Nanobody variants against a polyhydroxyalkanoic acid system protein

The surface the binder covers on this target, a polyhydroxyalkanoic acid system protein from Gammaproteobacteria, is built from helices, loops and a little strand. It offers both a nonpolar stretch rich in methionine and a set of charged and polar side chains.

Target sequence, possibly a single domain of the protein: MATVDITREHSLGKEKAKEQAQLMADKLAQKLDAKCAWEGDVLTFKRSGADGAVHVSDSDVRVVVKLGMMLTPMAGMVKGEIDKALQKYLA

Starting nanobody (VHH): EVQLVESGGGLVQPGGSLRLSCAASGFFMFLFFHSWVRQAPGKGLEWIGRIGPAGSTDYNPSLKSLVTISRDNSKNTLYLQMNSLRAEDTATYYCARSLDPSEDYIEGLDIWGQGTTVTVSS

This is the structural model for those sequences.
């Protein structure tokens, strides 16, 4: 099992950051075939073989993805795609 | 907007070789299993093989000496290399996606391409 854990700072404020996080999550959930839901400032997503959460604050966004055994070898590629998405939506 | 599109089919002589392509859009291929499946005219579906997220392949034992499945993650594209083609290999060839491995090779394929036709004829 592998964990991808990435934090990106932003100056958007929490409300705008949550709007951007939702847009990012919609695209990533489609590409991952995952189901997602908000619980407060945390957007969770789940699919077979992967669970994740996006934690939104006033000053940063933290993405944590836990990969099961079948997807563990792909952790580096998953990290790369998350980095790209954070740069696109929280820039 | 999730889509698989096969290409590379056509007419080929017996003994020839052909490489089919399957381009994916709207999702990352490296997060799924993908299979090649074929259907000869008037016949049922025949599973050819599959490739998993880490690149492990598994083949129909009756075809394993004739085919090779590969994937180029940078192009989000799957390939089927076929060699020593025979008239009985005439079929429509499909690529298809699944989330998890299954012992029923065709059950669980959720996204299918439209197929590409290969005709092996002298």
């Amino acid at each position: 099992m592998a964990t991808v854990d990435i934090t990106r700072e932003h100056s958007l404020g929490k409300e705008k950051a949550k709007e951007q996080a939702q847009l990012m999550a919609d695209k990533l959930a489609q590409k991952l075939d995952a189901k997602c839901a908000w619980e407060g400032d945390v957007l969770t997503f789940k699919r077979s073989g992967a669970d994740g959460a996006v934690h939104v604050s006033d000053s940063d966004v933290r993405v944590v993805v836990k990969l099961g055994m079948m997807l563990t070898p792909m952790a580096g590629m998953v990290k790369g795609e998350i980095d790209k998405a954070l740069q696109k939506y929280l820039a | 907007e999730v889509q698989l599109v096969e290409s590379g089919g056509g007419l080929v002589q017996p003994g020839g070789s052909l490489r089919l392509s399957c381009a994916a859009s709207g999702f990352f291929m490296f997060l799924f299993f993908h299979s090649w499946v074929r259907q000869a005219p008037g016949k049922g579906l025949e599973w050819i093989g599959r490739i998993g997220p880490a690149g492990s392949t598994d083949y129909n034992p009756s075809l394993k000496s004739l085919v090779t499945i590969s994937r180029d993650n940078s192009k989000n594209t799957l390939y089927l290399q076929m060699n020593s083609l025979r008239a009985e290999d005439t079929a429509t060839y499909y690529c298809a996606r699944s989330l998890d491995p299954s012992e029923d090779y065709i059950e669980g394929l959720d996204i299918w391409g439209q197929g590409t036709t290969v005709t092996v004829s002298s």

Residues are numbered sequentially along each chain, not by an antibody scheme. Every structure and every effect on binding described here comes from computation rather than experiment. Each variant is made from, and compared with, the best design so far, called the parent sequence.

1. F27W+S98A+L99F+D100E changes one residue in the binder's CDR1 loop and three in CDR3. The starting design has no reliable placement on the target, so the old contacts are unknown. In silico, the set should raise affinity, and it becomes the parent sequence. Trp27 now rests on target Lys31, Phe99 lies against target Asp33, Arg47 and Ser48, and Glu100 hydrogen-bonds to that serine. Ala98 makes no lasting contact. The larger side chains may reach the surface more easily, though none can be credited alone.

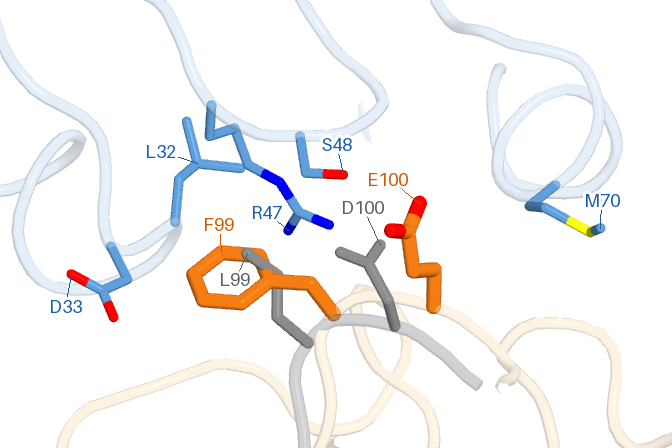
L99F+D100E near target Asp33, Arg47 and Ser48, with old side chains in gray, new ones in orange and target residues in blue. Each close-up shows one of several predicted models, with close polar atoms joined by dashes; a bond that most other predictions lack is treated as absent in the text.

2. F28L+F33L+F99L+E100S removes three rings and a carboxylate. Binder Phe28 touches target Lys31 and Glu81 and shares a backbone-to-backbone hydrogen bond with the lysine. Phe33 meets target Met70, while Phe99 and Glu100 make the contacts just described. The set likely makes a much looser binder in the model and is dropped. No dependable pose emerges, perhaps because so much packing surface disappears at once.

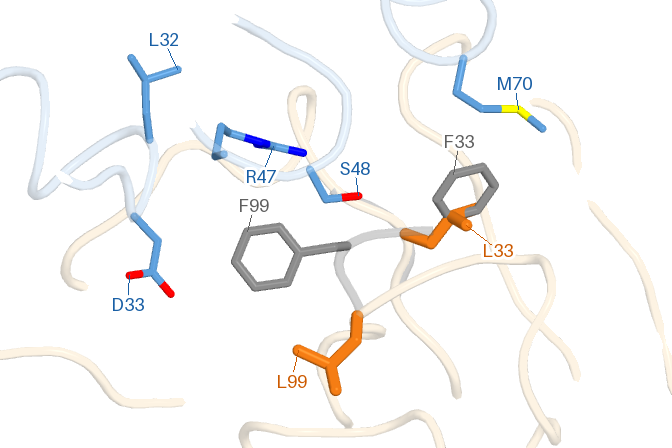
F99L+F33L overlaid on the parent's pose, with target Asp33, Arg47, Ser48 and Met70.

3. G26S adds a side chain to a CDR1 glycine that only grazes target Gln30 and Lys31. Placed in the parent sequence, it shifts predicted binding very unfavorably, so glycine stays. The variant cannot be placed with confidence. Glycine allows backbone angles that other residues resist, and the loop may need that freedom to present the aromatic residues that follow.

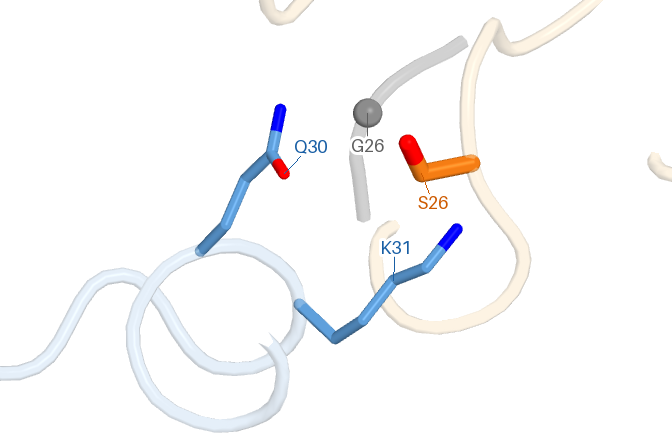
G26S overlaid on the parent's pose, beside target Gln30 and Lys31.

4. L31I+F32S+F99L+P101E alters CDR1 and CDR3. Binder Leu31 contacts target Leu32 and Leu71 and makes a backbone hydrogen bond to target Arg47. Phe32 lies on target Leu32, Asp33 and Arg47, sharing the last two with Phe99, and Pro101 touches target Met70. When these replacements are introduced, computed binding declines sharply, and the parent sequence is retained. The binding mode becomes uncertain, plausibly because two rings are lost and a charge arrives beside methionine.

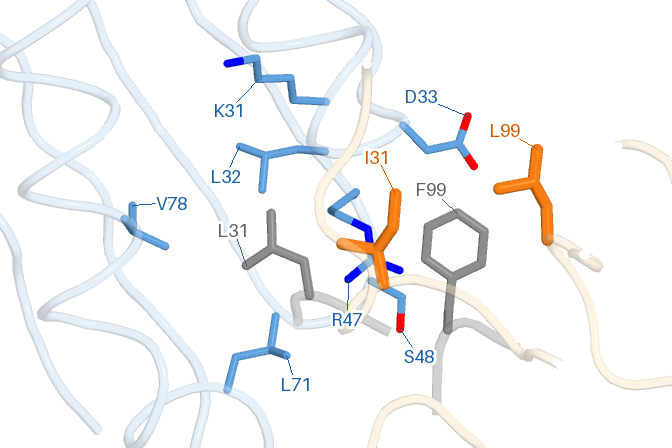
L31I+F99L with target Leu32, Asp33, Arg47, Ser48 and Leu71.

5. S56Q lengthens a CDR2 residue that has no stable contact with the target. In silico, it should raise affinity, and it is carried forward. Gln56 makes no stable contact either, so the contacts do not explain the gain.

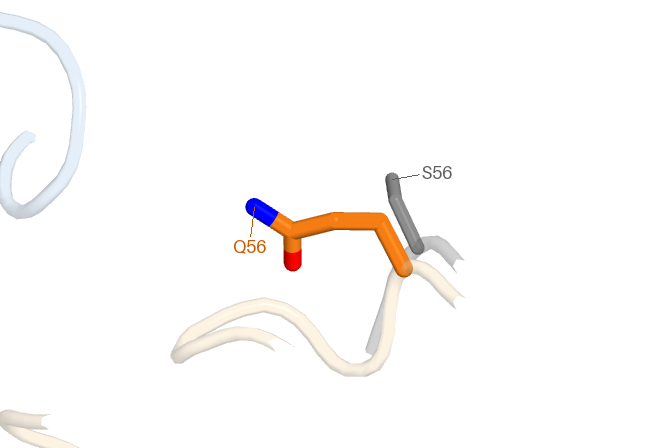
S56Q, with no target residue near enough to draw.

6. W27F+Q56E+F99L+G108A spans all three binding loops. Trp27 sits on target Lys31 and Phe99 on target Asp33, Arg47 and Ser48, whereas Gln56 and Gly108 have no regular partner. The combination is predicted to make a far looser binder and is discarded. Phe27 still meets the lysine, but Leu99 keeps only target Ser48. Lost cover over the aspartate and arginine is a reasonable suspect, although the other replacements may contribute.

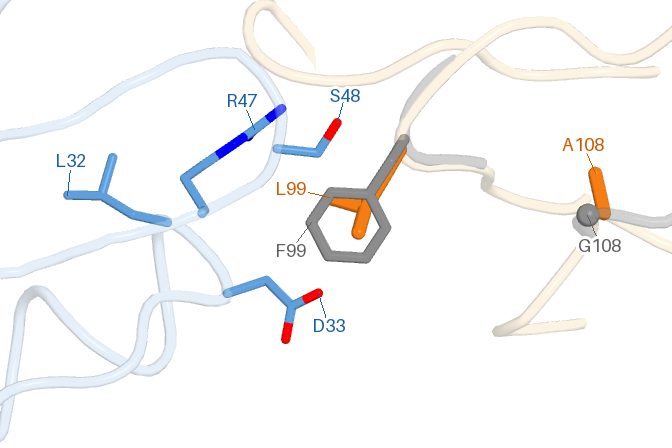
F99L+G108A with target Leu32, Asp33, Arg47 and Ser48.

7. F33L replaces the CDR1 ring that leans on target Met70. On its own, it shifts modelled binding strongly in the unfavorable direction and is not adopted. Leu33 still touches that methionine, and binder Pro53 gains contact with it too. These contacts leave the large drop unexplained.

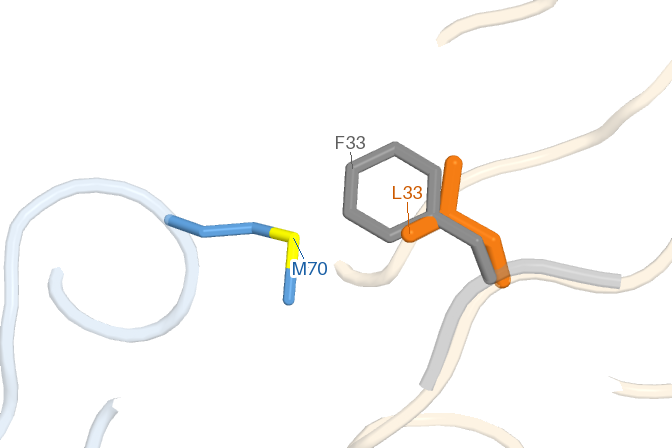
F33L beside target Met70.

8. F33L+G52L+Y105P+G108A combines the same replacement at target Met70 with changes to Gly52 in CDR2 and Tyr105 and Gly108 in CDR3, none of which steadily touches the target. When the four are introduced, predicted binding improves, and all enter the parent sequence. Binder Leu33 and Pro53 again meet target Met70, while the other new residues form no lasting contacts. Since F33L alone is unfavorable, its companions apparently compensate, possibly by changing loop shape or stiffness as two glycines go and a proline arrives.

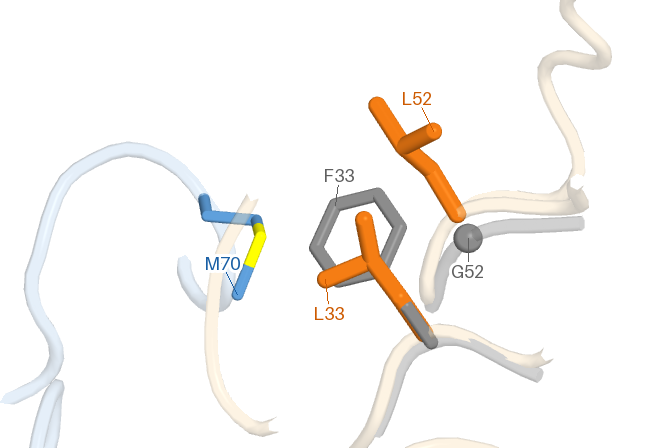
F33L+G52L with target Met70.

9. F30W enlarges a CDR1 ring lying against target Met74 and Met77. In silico, the replacement should raise affinity, and it is kept. Trp30 holds both methionines and extends to target Val78 and Glu81, while binder Leu33 loses contact with target Met70. The broader indole probably covers this largely nonpolar helical surface more fully, and flexible methionine side chains fit well around aromatic rings.

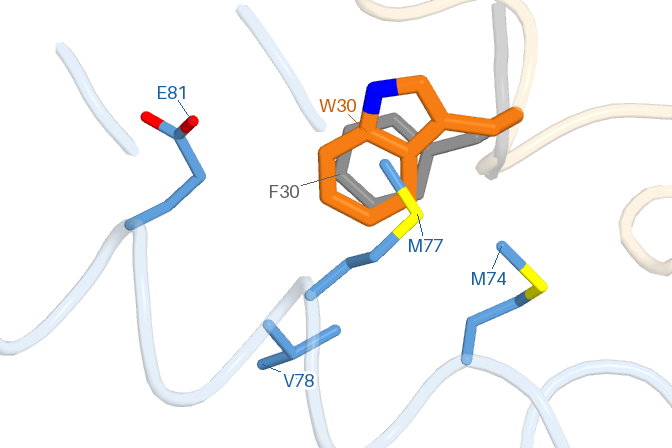
F30W with target Met74, Met77, Val78 and Glu81.

10. F99Q puts an amide in place of the CDR3 ring spanning target Asp33, Arg47 and Ser48. The expected result is a looser binder than the parent sequence, so Phe99 remains. Gln99 hydrogen-bonds to target Asp33, and binder Leu33 regains target Met70, but the ring's packing is gone. A polar bond that competes with water seems a poor trade for a flat face against the arginine and its neighbors.

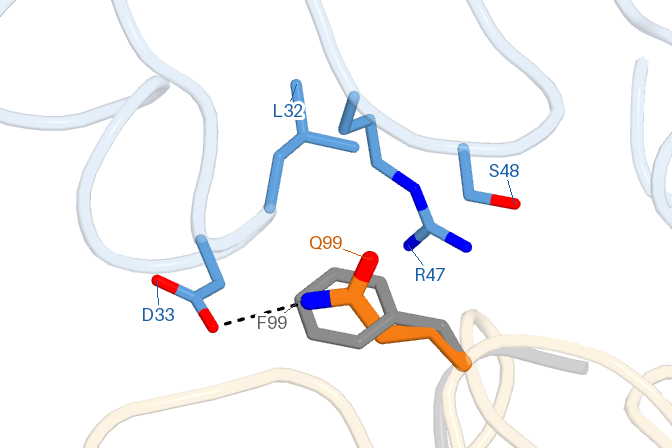
F99Q with target Leu32, Asp33, Arg47 and Ser48.

11. W27F+W30F+A98G+E107A shrinks four side chains. Trp27 contacts target Lys31, Trp30 covers target Met74, Met77, Val78 and Glu81, and Ala98 and Glu107 in CDR3 lack steady contacts. Placed in the parent sequence, the set causes a large unfavorable shift in computed binding and is rejected. The phenylalanines keep the same partners except target Val78. Smaller rings probably bury less surface, in keeping with variant 9, but the CDR3 changes could also unsettle that loop.

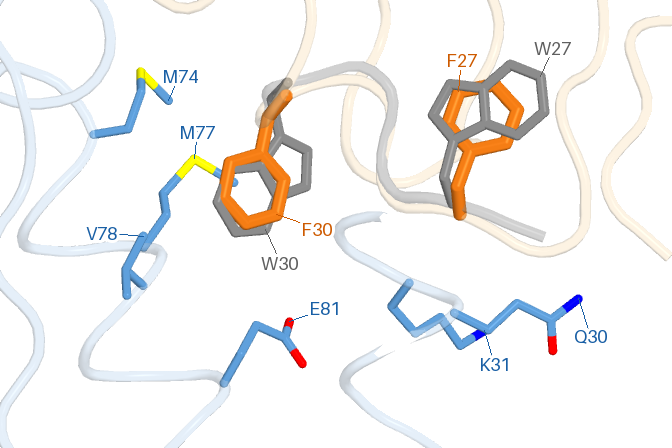
W30F+W27F with target Lys31, Met74, Met77, Val78 and Glu81.

12. W27E exchanges the CDR1 indole on target Lys31 for an acid. When it is introduced, predicted binding declines, and tryptophan is retained. Glu27 hardly brushes the lysine and forms no salt bridge. This lysine appears more useful as a packing surface, through its long hydrocarbon stem, than as a charge partner for this position.

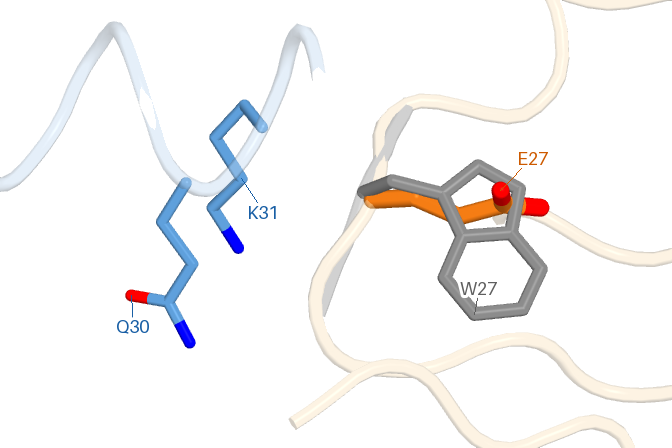
W27E beside target Gln30 and Lys31.

13. P53S changes the CDR2 proline nestled against target Met70, Leu71 and Met74. In silico, it should lower affinity greatly, so proline stays. Ser53 only skims the same residues. A small hydroxyl side chain is probably ill suited to this greasy patch, and the loop may also miss proline's rigidity.

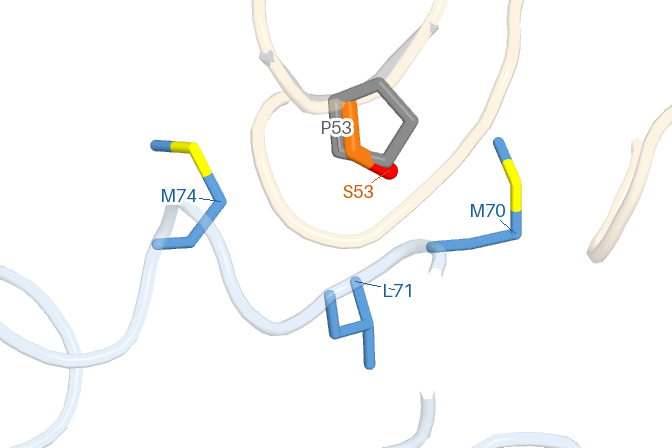
P53S with target Met70, Leu71 and Met74.

14. R97H replaces the CDR3 arginine that lies against target Asp33 and forms a salt bridge with it. By prediction, this makes a much looser binder, and it is set aside. His97 has no persistent contact. Elsewhere, binder Phe28 loses its backbone bond to target Lys31, Phe32 loses target Asp33, and Pro53 loses target Met74. Histidine is shorter and mostly neutral, and the scattered losses suggest that the salt bridge helps position the whole binder.

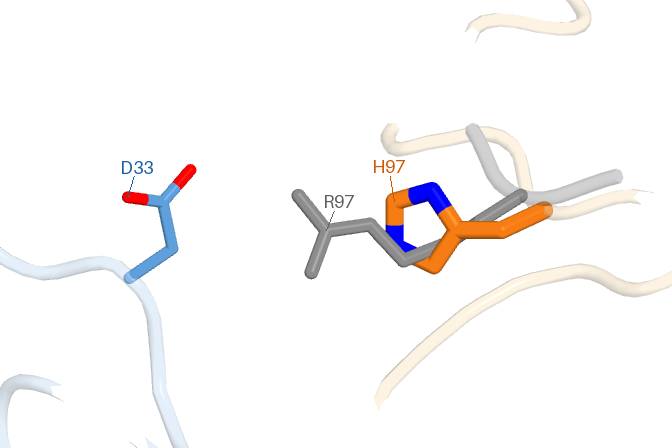
R97H beside target Asp33.

15. F28R+L31V+F32Y+P53A changes four contact residues in CDR1 and CDR2. Phe28 engages target Lys31 and Glu81, Leu31 engages target Leu32 and Arg47, and Phe32 meets those two and target Asp33. Pro53 rests on target Met70, Leu71 and Met74. Together the replacements shift modelled binding very unfavorably, and none is kept. No trustworthy pose remains to inspect. Losing the proline may matter, as in variant 13, but its share cannot be separated from the rest.

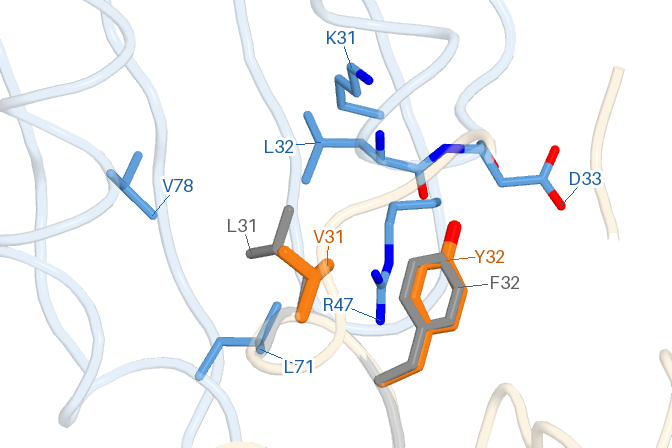
L31V+F32Y overlaid on the parent's pose, with target Leu32, Asp33 and Arg47.

16. L31I+F32D+A54R+P101N involves binder Leu31 and Phe32, both at target Leu32 and Arg47, along with Ala54 of CDR2 on target Pro73 and Pro101 on target Met70. When the set is introduced, computed binding declines steeply, and the parent sequence stands. Ile31 touches target Leu32, Arg47 and Leu71 but lacks the backbone hydrogen bond. Asp32 forms a salt bridge with target Arg47, Arg54 keeps target Pro73, and Asn101 disengages. Binder Trp27 gains target Asp33 and Leu33 gains target Met70, yet Trp30 loses target Glu81 and Phe99 loses target Asp33 and Arg47. The new charge pair apparently cannot repay the disrupted packing.

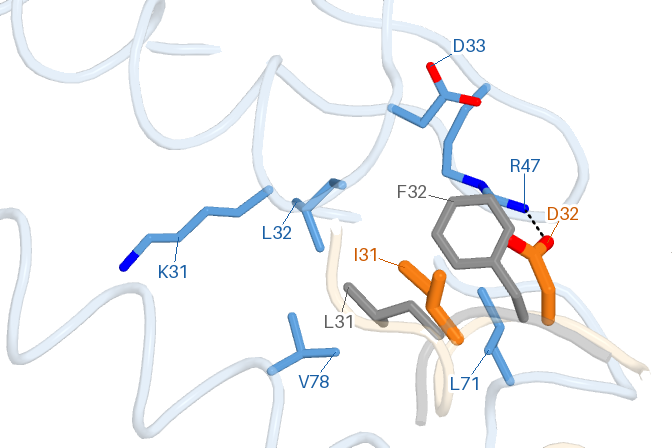
L31I+F32D with target Leu32, Asp33, Arg47 and Leu71.

The best design overall is variant 9, which carries F27W+F30W+F33L+G52L+S56Q+S98A+L99F+D100E+Y105P+G108A. It is predicted to bind far better than the starting nanobody, and its interface is modelled with confidence.

Final sequence: EVQLVESGGGLVQPGGSLRLSCAASGWFMWLFLHSWVRQAPGKGLEWIGRILPAGQTDYNPSLKSLVTISRDNSKNTLYLQMNSLRAEDTATYYCARAFEPSEDPIEALDIWGQGTTVTVSS

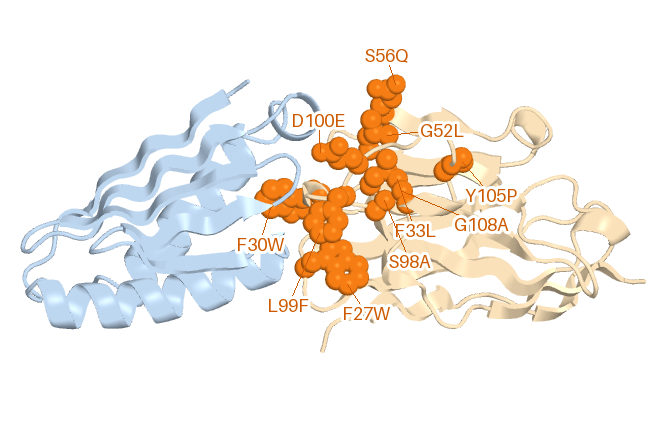
The whole final complex, with the target in pale blue, the binder in pale orange and side chains that differ from the start as orange spheres.

Against this target, the predictions favor broad aromatic and nonpolar packing, much of it from CDR1. Tryptophan suits binder position 27, on target Lys31, and position 30, across target Met74, Met77, Val78 and Glu81. Binder Phe28, Leu31 and Phe32 add packing around target Lys31, Leu32, Asp33 and Arg47, the first two with backbone hydrogen bonds, although these three are tested only in groups. The nonpolar patch at target Met70, Leu71 and Met74 favors proline at binder position 53, with Ala54 and Pro101 making nearby contacts.

At the polar part of the site, the predictions favor binder Arg97 paired with target Asp33 and a phenyl ring at position 99 over target Asp33, Arg47 and Ser48. Binder Glu100 adds a hydrogen bond to the serine, while binder Asp110 sits near the like-charged target Asp33, a possible liability that remains untested. The computed results argue against replacing binder Gly26, Pro53 or Arg97, and against trading interface rings for polar side chains, even when a hydrogen bond or salt bridge results. They also show that residues without direct contact, such as binder Gln56, can matter, and that a replacement such as F33L is best judged together with the changes that accompany it.